# Side-chain recognition between a minibinder and a Zf-HC2 domain-containing protein

The target is a Zf-HC2 domain-containing protein from Actinomycetes.

Target sequence: MSDRARRMREMRECMHVGPKLQAYLDGEVDDATVERVAAHLEYCRKCGLELAAYRAIKHALGQRQQPADDALARLRSFGEQLAATGPEPPADA

Starting binder sequence: SAKARVEAQMMEALEMGIELAILLGLLTAKEVMKIVKASDTPEEALKKLIKEMKKGLKRAKKEGRSPKIIAQAAEAIEILTKSHKKLKRMYAAA

Co-folded model of the target and the binder:
């Protein structure tokens, strides 16, 4: 299969999977759709980005008391850990 | 791989940034999805998110939002900006 034909097929799969990403996160799809979405996420970066965004939005909207305080503390910890990492990643590739 | 690990960290930063942008009222869910749909990589999405959060902070200041919100937004943007620069360097070095 040519690269162009594969890209066309993958783009068409994005058009089918993309609208289902929110229902997928909510667990409101059948087993076949779960498998189809999961398989697509293994290779589609754009659907991966969209899923991550929907997940973060859902989490933010589910927060109750002092939600920004806790979220900021988590970001602060992430930044501190990243700053403590050397200028290059570990050599393990 | 080393590049895949750095990209996962970029995704983590992106998710935390999106959450804070929503919680602090800097961006709406619709605005976030517009940014993400216009992006091809986590690095690109994170860069665009930071730019739009800065615009949101300017609006929040003009609207007279509470000092706590303004301070939290400024800190979030600073951390994300530094993290984005560091992660780009780490990705290039991997």
């Amino acid at each position: 299969m040519s690269d162009r034909a594969r890209r066309m097929r993958e783009m068409r799969e994005c058009m089918h999977v993309g609208p289902k990403l929110q229902a997928y996160l909510d667990g409101e799809v059948d087993d076949a759709t779960v498998e189809r979405v999961a398989a697509h996420l293994e290779y589609c970066r754009k659907c991966g980005l969209e899923l991550a965004a929907y997940r973060a939005i859902k989490h933010a909207l589910g927060q109750r008391q002092q939600p920004a305080d806790d979220a900021l503390a988590r970001l602060r910890s992430f930044g501190e850990q990243l700053a403590a990492t050397g200028p290059e990643p570990p050599a393990d590739a | 791989s080393a590049k895949a690990r750095v990209e996962a960290q970029m995704m983590e930063a992106l998710e935390m940034g999106i959450e804070l942008a929503i919680l602090l009222g800097l961006l709406t869910a619709k605005e976030v999805m517009k940014i993400v749909k216009a992006s091809d990589t986590p690095e690109e999405a994170l860069k665009k998110l930071i730019k739009e959060m800065k615009k949101g902070l300017k609006r929040a200041k003009k609207e007279g939002r509470s000092p706590k919100i303004i301070a939290q937004a400024a800190e979030a943007i600073e951390i994300l900006t530094k993290s984005h620069k560091k992660l780009k360097r780490m990705y290039a070095a991997a």

All structures and binding effects described here are computed predictions, not measurements.

## Helices 1, 2 and 4 of the binder

The first variant puts leucine in place of the binder's Gln9, isoleucine in place of Val32 and leucine in place of Met90. Predicted affinity is essentially unchanged. Position 9, in helix 1, still only grazes the target, and position 32, in helix 2, keeps its contact with target Ile57. In helix 4, residue 90 trades target Leu82 for Thr85 and Pro87. The starting design remains the parent sequence.

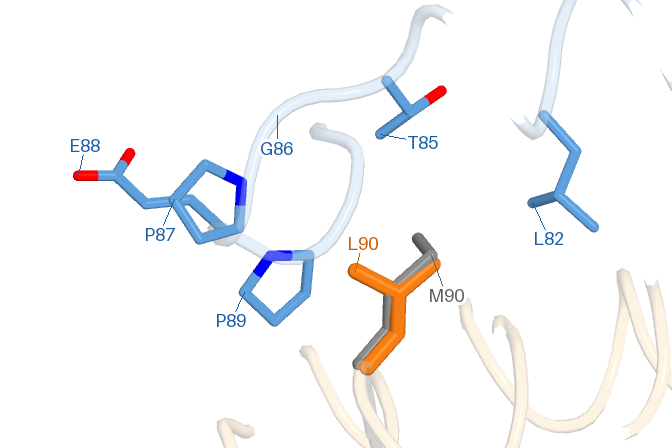
Leucine in place of Met90 near target Leu82, Thr85 and Pro87, with the old side chain gray, the new one orange and target residues blue. In every panel, a dashed line is a polar contact in that particular model; the description keeps to bonds found in a majority of the models.

Isoleucine in place of Val36, methionine in place of Asp40 and isoleucine in place of Ala76 together make a comparable predicted binder, and are not kept. Ile36, in helix 2, meets the same target residues as valine: Leu49, Glu50 and Ala53. In the following loop, Met40 exchanges a salt bridge with target Lys46 for simple packing. Ile76, in helix 4, reaches target Leu72 and Leu75 more fully, but binder helix 1 loses contact with target Ala68 and Ala71, so gains and losses may cancel.

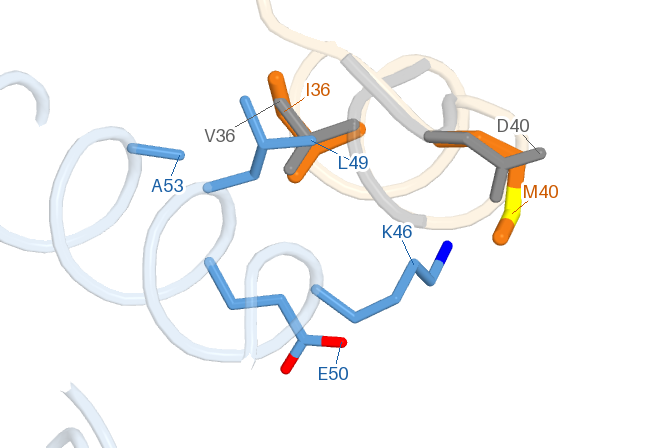
Isoleucine in place of Val36 and methionine in place of Asp40, with target Lys46, Leu49, Glu50 and Ala53.

A variant with arginine in place of Glu15, asparagine in place of Lys37 and isoleucine in place of Met90 is predicted to impair binding, and is dropped. Glu15, in helix 1, forms a salt bridge with target Arg55, which a positive arginine cannot do. Asn37 keeps the backbone hydrogen bond to target Lys46 but leaves Glu50, while Ile90 moves from target Leu82 to Pro87. Binder Glu19 also loses contacts with target His59 and Gln63. The charge reversal is a plausible cause, though it is not tested alone.

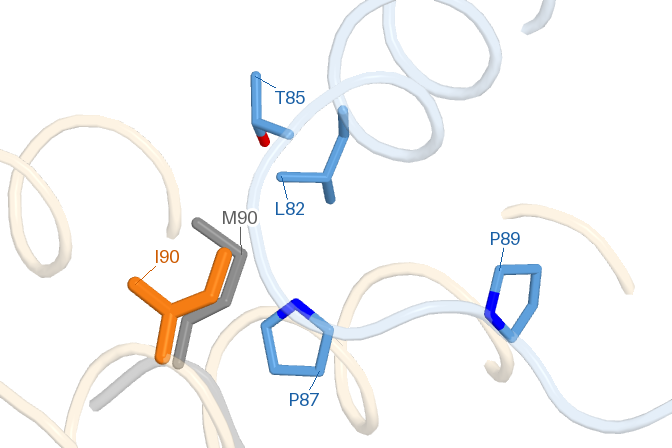
Isoleucine in place of Met90, with target Leu82, Thr85, Pro87 and Pro89.

With phenylalanine in place of Tyr91, predicted affinity holds level. Neither ring, near the end of helix 4, makes a lasting contact with the target, and the edit is not adopted. Binder Glu19 again loses its hydrogen bond to target Gln63, which suggests that this bond is dispensable.

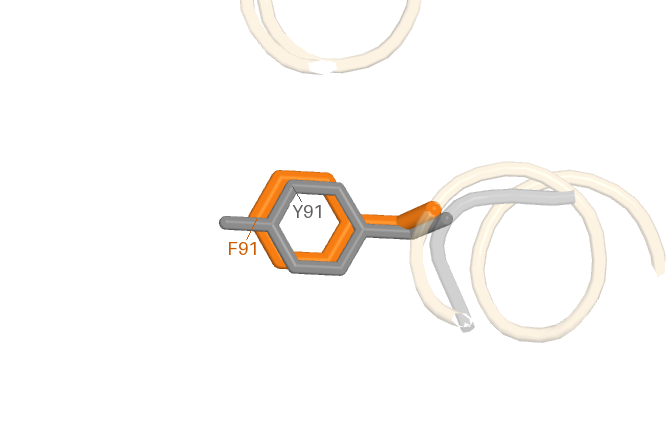
Phenylalanine in place of Tyr91, with no target residue near enough to draw.

Asparagine in place of Glu15, alanine in place of Ile18 and lysine in place of Met33 yield a poorer predicted binder, so the parent sequence stands. Neutral Asn15 has no salt bridge to target Arg55. Ala18, also in helix 1, is too short to cover target Ala53 and Ala56 as isoleucine does. In helix 2, Lys33 gains a hydrogen bond to target Gln22 and retains Tyr54 and Ile57, but gives up Glu50 and Ala53. The loss of either the ion pair or the nonpolar cover could account for the result.

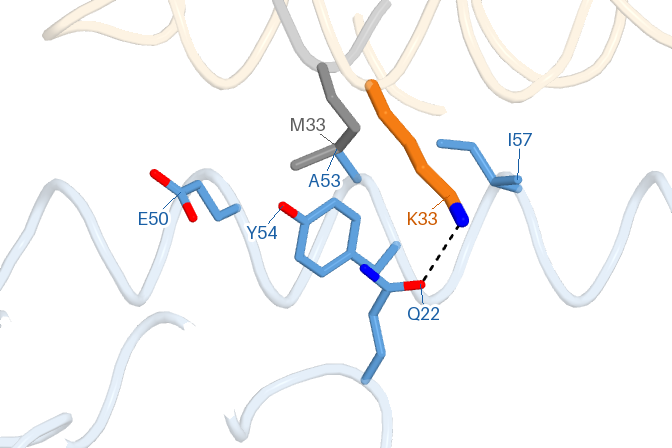
Lysine in place of Met33, with target Gln22, Glu50, Ala53, Tyr54 and Ile57.

## Charged contacts with the target's helices

Glutamine in place of Glu75, in binder helix 4, leaves predicted binding about where it was and is not retained. The side chain still rests against target Leu72, and its salt bridge with target Arg76 becomes a hydrogen bond. A negative charge appears unnecessary here.

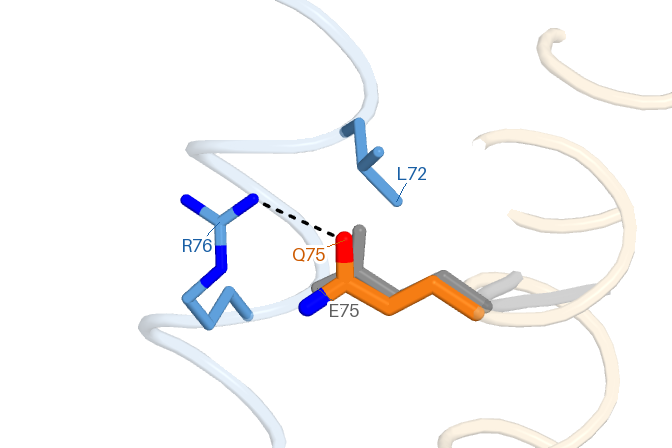
Glutamine in place of Glu75, beside target Leu72 and Arg76.

Predicted affinity decreases when alanine in place of Glu7 and aspartate in place of Glu15 accompany glutamine in place of Glu75. Gln75 behaves as it does alone, which points to the two helix 1 edits. Ala7 loses the salt bridge with target Arg45. Asp15 keeps the negative charge but, one methylene shorter, no longer pairs with target Arg55 and scarcely reaches Ala52. Reach may therefore matter as well as charge. The variant is discarded.

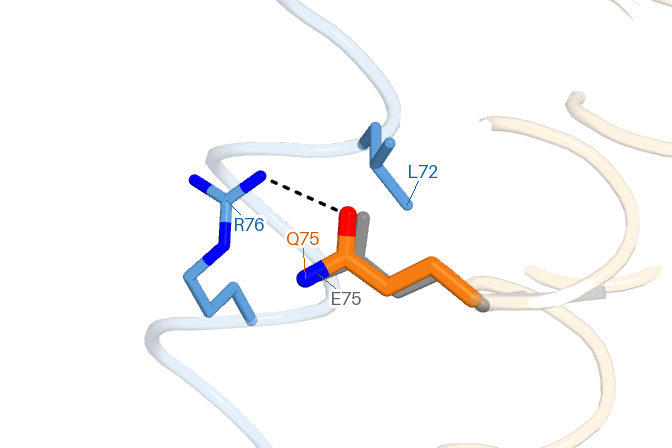
Glutamine in place of Glu75 in the three-edit variant, with target Leu72 and Arg76.

Glutamate in place of Lys68 has no clear effect on predicted binding and is not kept. This helix 4 edit turns a salt bridge with target Asp69 into a close approach of two negative charges. The contacts do not explain the tolerance, although water can screen exposed charges.

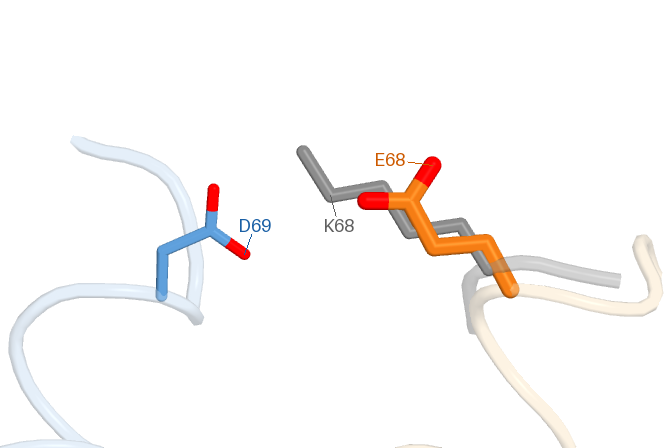
Glutamate in place of Lys68, next to target Asp69.

## The surface from target Ala60 to Pro89

By the model, a variant with glutamine in place of Glu12 and isoleucine in place of Ser83 is about as likely to bind as the parent sequence, which stays. Gln12, in helix 1, lies against target Phe78 just as glutamate does. In helix 4, serine only brushes the target, whereas Ile83 settles against Leu75, Phe78, Gly79 and Leu82. Isoleucine suits this nonpolar patch, but binder Ala13 loses target Phe78 and binder Glu19 loses target Ala71, perhaps offsetting the gain.

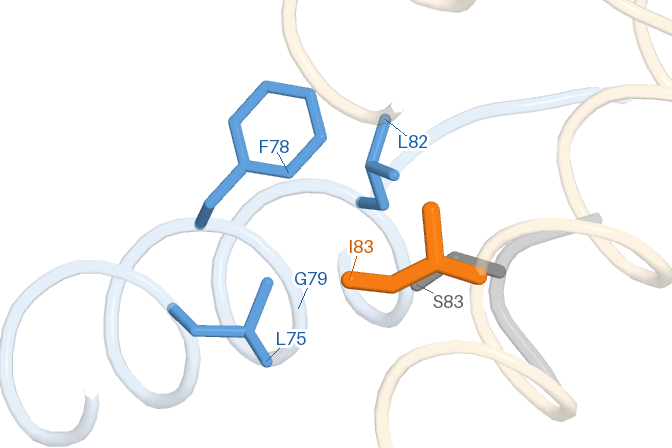
Isoleucine in place of Ser83, with target Leu75, Phe78, Gly79 and Leu82.

Valine in place of Ile79 makes little difference to predicted affinity and is set aside. The smaller helix 4 residue keeps target Leu75 and lets go of Arg76, so the latter contact seems to contribute little.

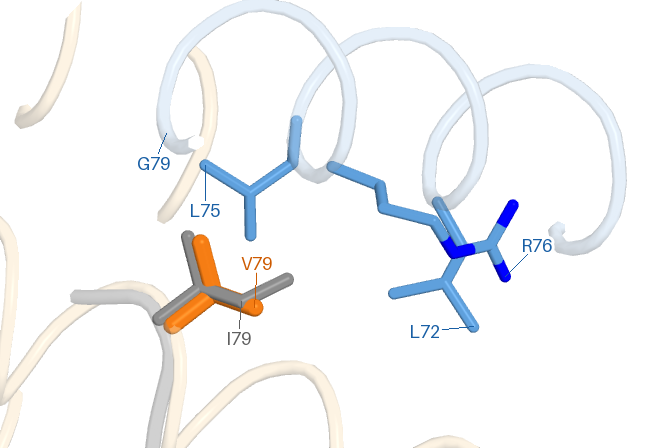
Valine in place of Ile79, with target Leu72, Leu75, Arg76 and Gly79.

Methionine in place of Gln9, threonine in place of Glu75 and phenylalanine in place of Leu80 give a similar predicted binder, also not adopted. Met9 stays at the fringe of target Phe78 and Leu82. Thr75 touches target Leu72 without pairing with Arg76. Phe80, in helix 4, meets only target Leu75, as leucine does, so its extra bulk finds no new partner.

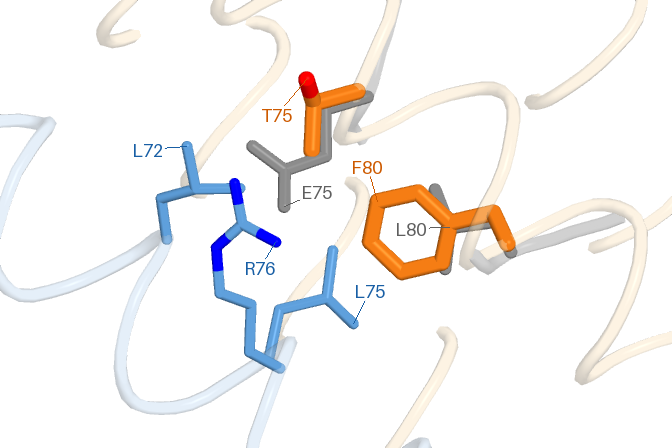
Threonine in place of Glu75 and phenylalanine in place of Leu80, with target Leu72, Leu75 and Arg76.

Arginine in place of Gln9 is predicted neither to improve nor to impair binding, and glutamine stays. The longer side chain merely skims target Phe78, Gln81 and Leu82. Position 9 seems too peripheral to distinguish polar, nonpolar and charged residues.

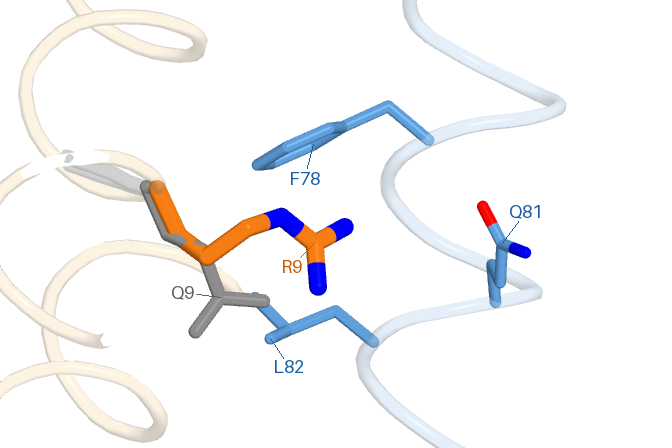
Arginine in place of Gln9, near target Phe78, Gln81 and Leu82.

Arginine in place of Glu75 is predicted to improve binding, and this variant becomes the parent sequence. The contacts do not explain why. Arg75 keeps the contact with target Leu72 but brings a like charge close to target Arg76 where there was a salt bridge, and binder Ile22 loses target Ile57. The result does reinforce the inference that the ion pair with Arg76 is optional.

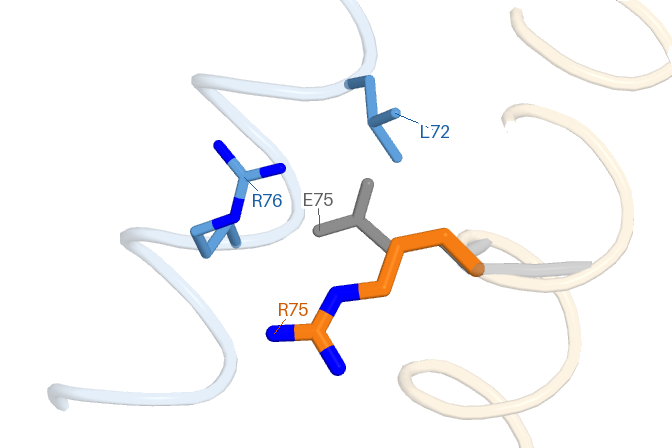
Arginine in place of Glu75, beside target Leu72 and Arg76.

On this new background, tyrosine in place of Leu24 leaves predicted affinity much the same and is not carried forward. The helix 1 residue touches only target Ala68 in either form. Elsewhere, binder Lys68 loses its salt bridge with target Asp69, and binder Arg75 slips off target Leu72, at no evident cost.

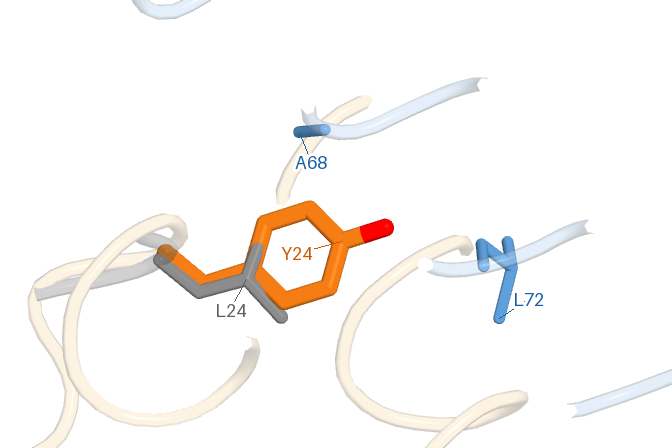
Tyrosine in place of Leu24, with target Ala68 and Leu72.

Predicted affinity increases with valine in place of Ile22 and isoleucine in place of Ser83, and both edits join the parent sequence. Val22, in helix 1, keeps target Ala60 and adds Leu61. Ile83 again covers target Leu75, Phe78, Gly79 and Leu82, and binder Met11 gains target Ala52. Closer nonpolar packing is a reasonable explanation, but neither edit is isolated. Ile83 brought no gain earlier alongside Gln12, so its value may depend on the rest of the sequence.

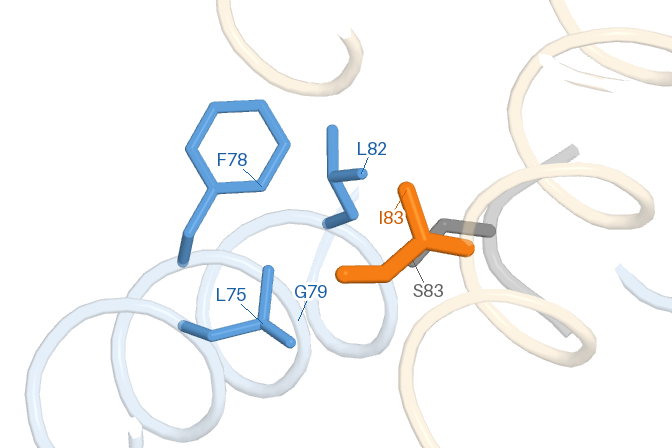
Isoleucine in place of Ser83 in the Val22 variant, with target Leu75, Phe78, Gly79 and Leu82.

Tyrosine in place of Ala93 produces an equivalent predicted binder and is left out. At the tip of helix 4, the contact shifts from target Pro87 to Pro89, while binder Lys86 loses a hydrogen bond to the backbone of target Pro87. The ring seems only to exchange one loop contact for another.

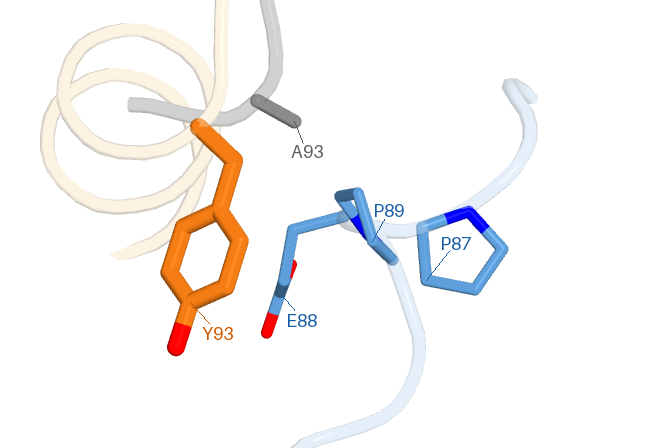
Tyrosine in place of Ala93, with target Pro87, Glu88 and Pro89.

A variant with glutamine in place of Glu12, arginine in place of Leu23 and glutamate in place of Arg75 is more likely to bind, by the model, and all three edits are kept. In the parent sequence, Leu23 of helix 1 touches only target Ala60. Arg23 keeps that contact, lies along target Gln63, hydrogen-bonds to the backbone of Gln66 and Pro67, and forms a salt bridge with Asp70, despite nearing the like charge of target Arg74. Gln12 stays on target Phe78, Glu75 regains its salt bridge with target Arg76, and binder Lys37 gains one with target Glu50.

Arginine's long stem and hydrogen-bond donors suit the exposed carbonyls of a loop. Since Gln12 changes little and Glu75 reverses a favorable edit, Arg23 is the likeliest source of the gain, although no variant isolates it.

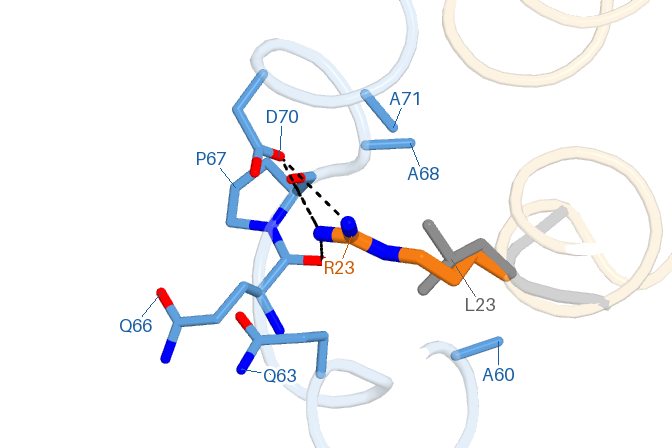
Arginine in place of Leu23, with target Ala60, Gln63, Gln66, Pro67 and Asp70.

## The whole interface

This last variant is the best overall and a far better predicted binder than the start, with a confidently modelled interface. It differs from the starting design by Gln12, Val22, Arg23 and Ile83.

Final binder sequence: SAKARVEAQMMQALEMGIELAVRLGLLTAKEVMKIVKASDTPEEALKKLIKEMKKGLKRAKKEGRSPKIIAQAAEAIEILTKIHKKLKRMYAAA

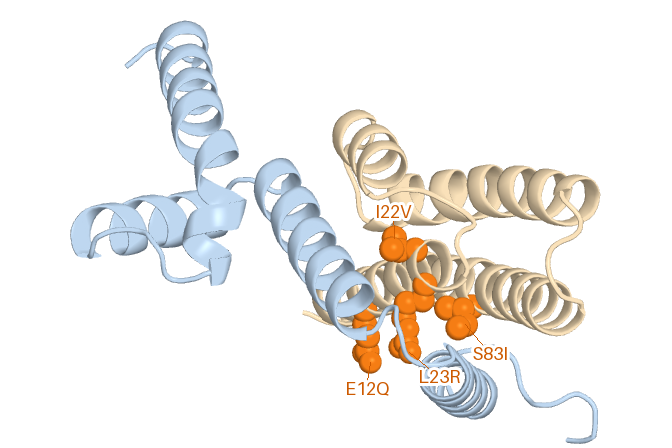
The final complex, with the target pale blue, the binder pale orange and the side chains that differ from the start as orange spheres.

The predictions favor nonpolar cover over two stretches of target helix. Binder Met11, Ile18, Val22, Val32, Met33 and Val36 cover the face running from target Leu49 to Ala60. Binder Met16, Leu20, Ile79, Leu80, Ile83 and Leu87 cover the face from target Ala71 to Leu82. Medium-sized hydrophobic side chains fit these positions, though several were never varied.

Among polar residues, the predictions favor a long positive side chain at binder position 23, facing the target's Gln66–Pro67 backbone and Asp70. They also favor keeping binder Glu15 opposite target Arg55, since every variant that replaces it is a poorer predicted binder, always in company with other edits. Those variants all disturb the packing of binder Glu19 against target His59 too, so this glutamate is worth preserving.

Shortening, neutralizing or reversing the charge at position 15 is best avoided, and removing Glu7, Ile18, Met33 or Lys37 calls for caution. Binder positions 9, 68, 91 and 93 appear tolerant, and position 75 does not need its salt bridge. Aromatic rings at positions 24, 80 and 93 bring no predicted benefit.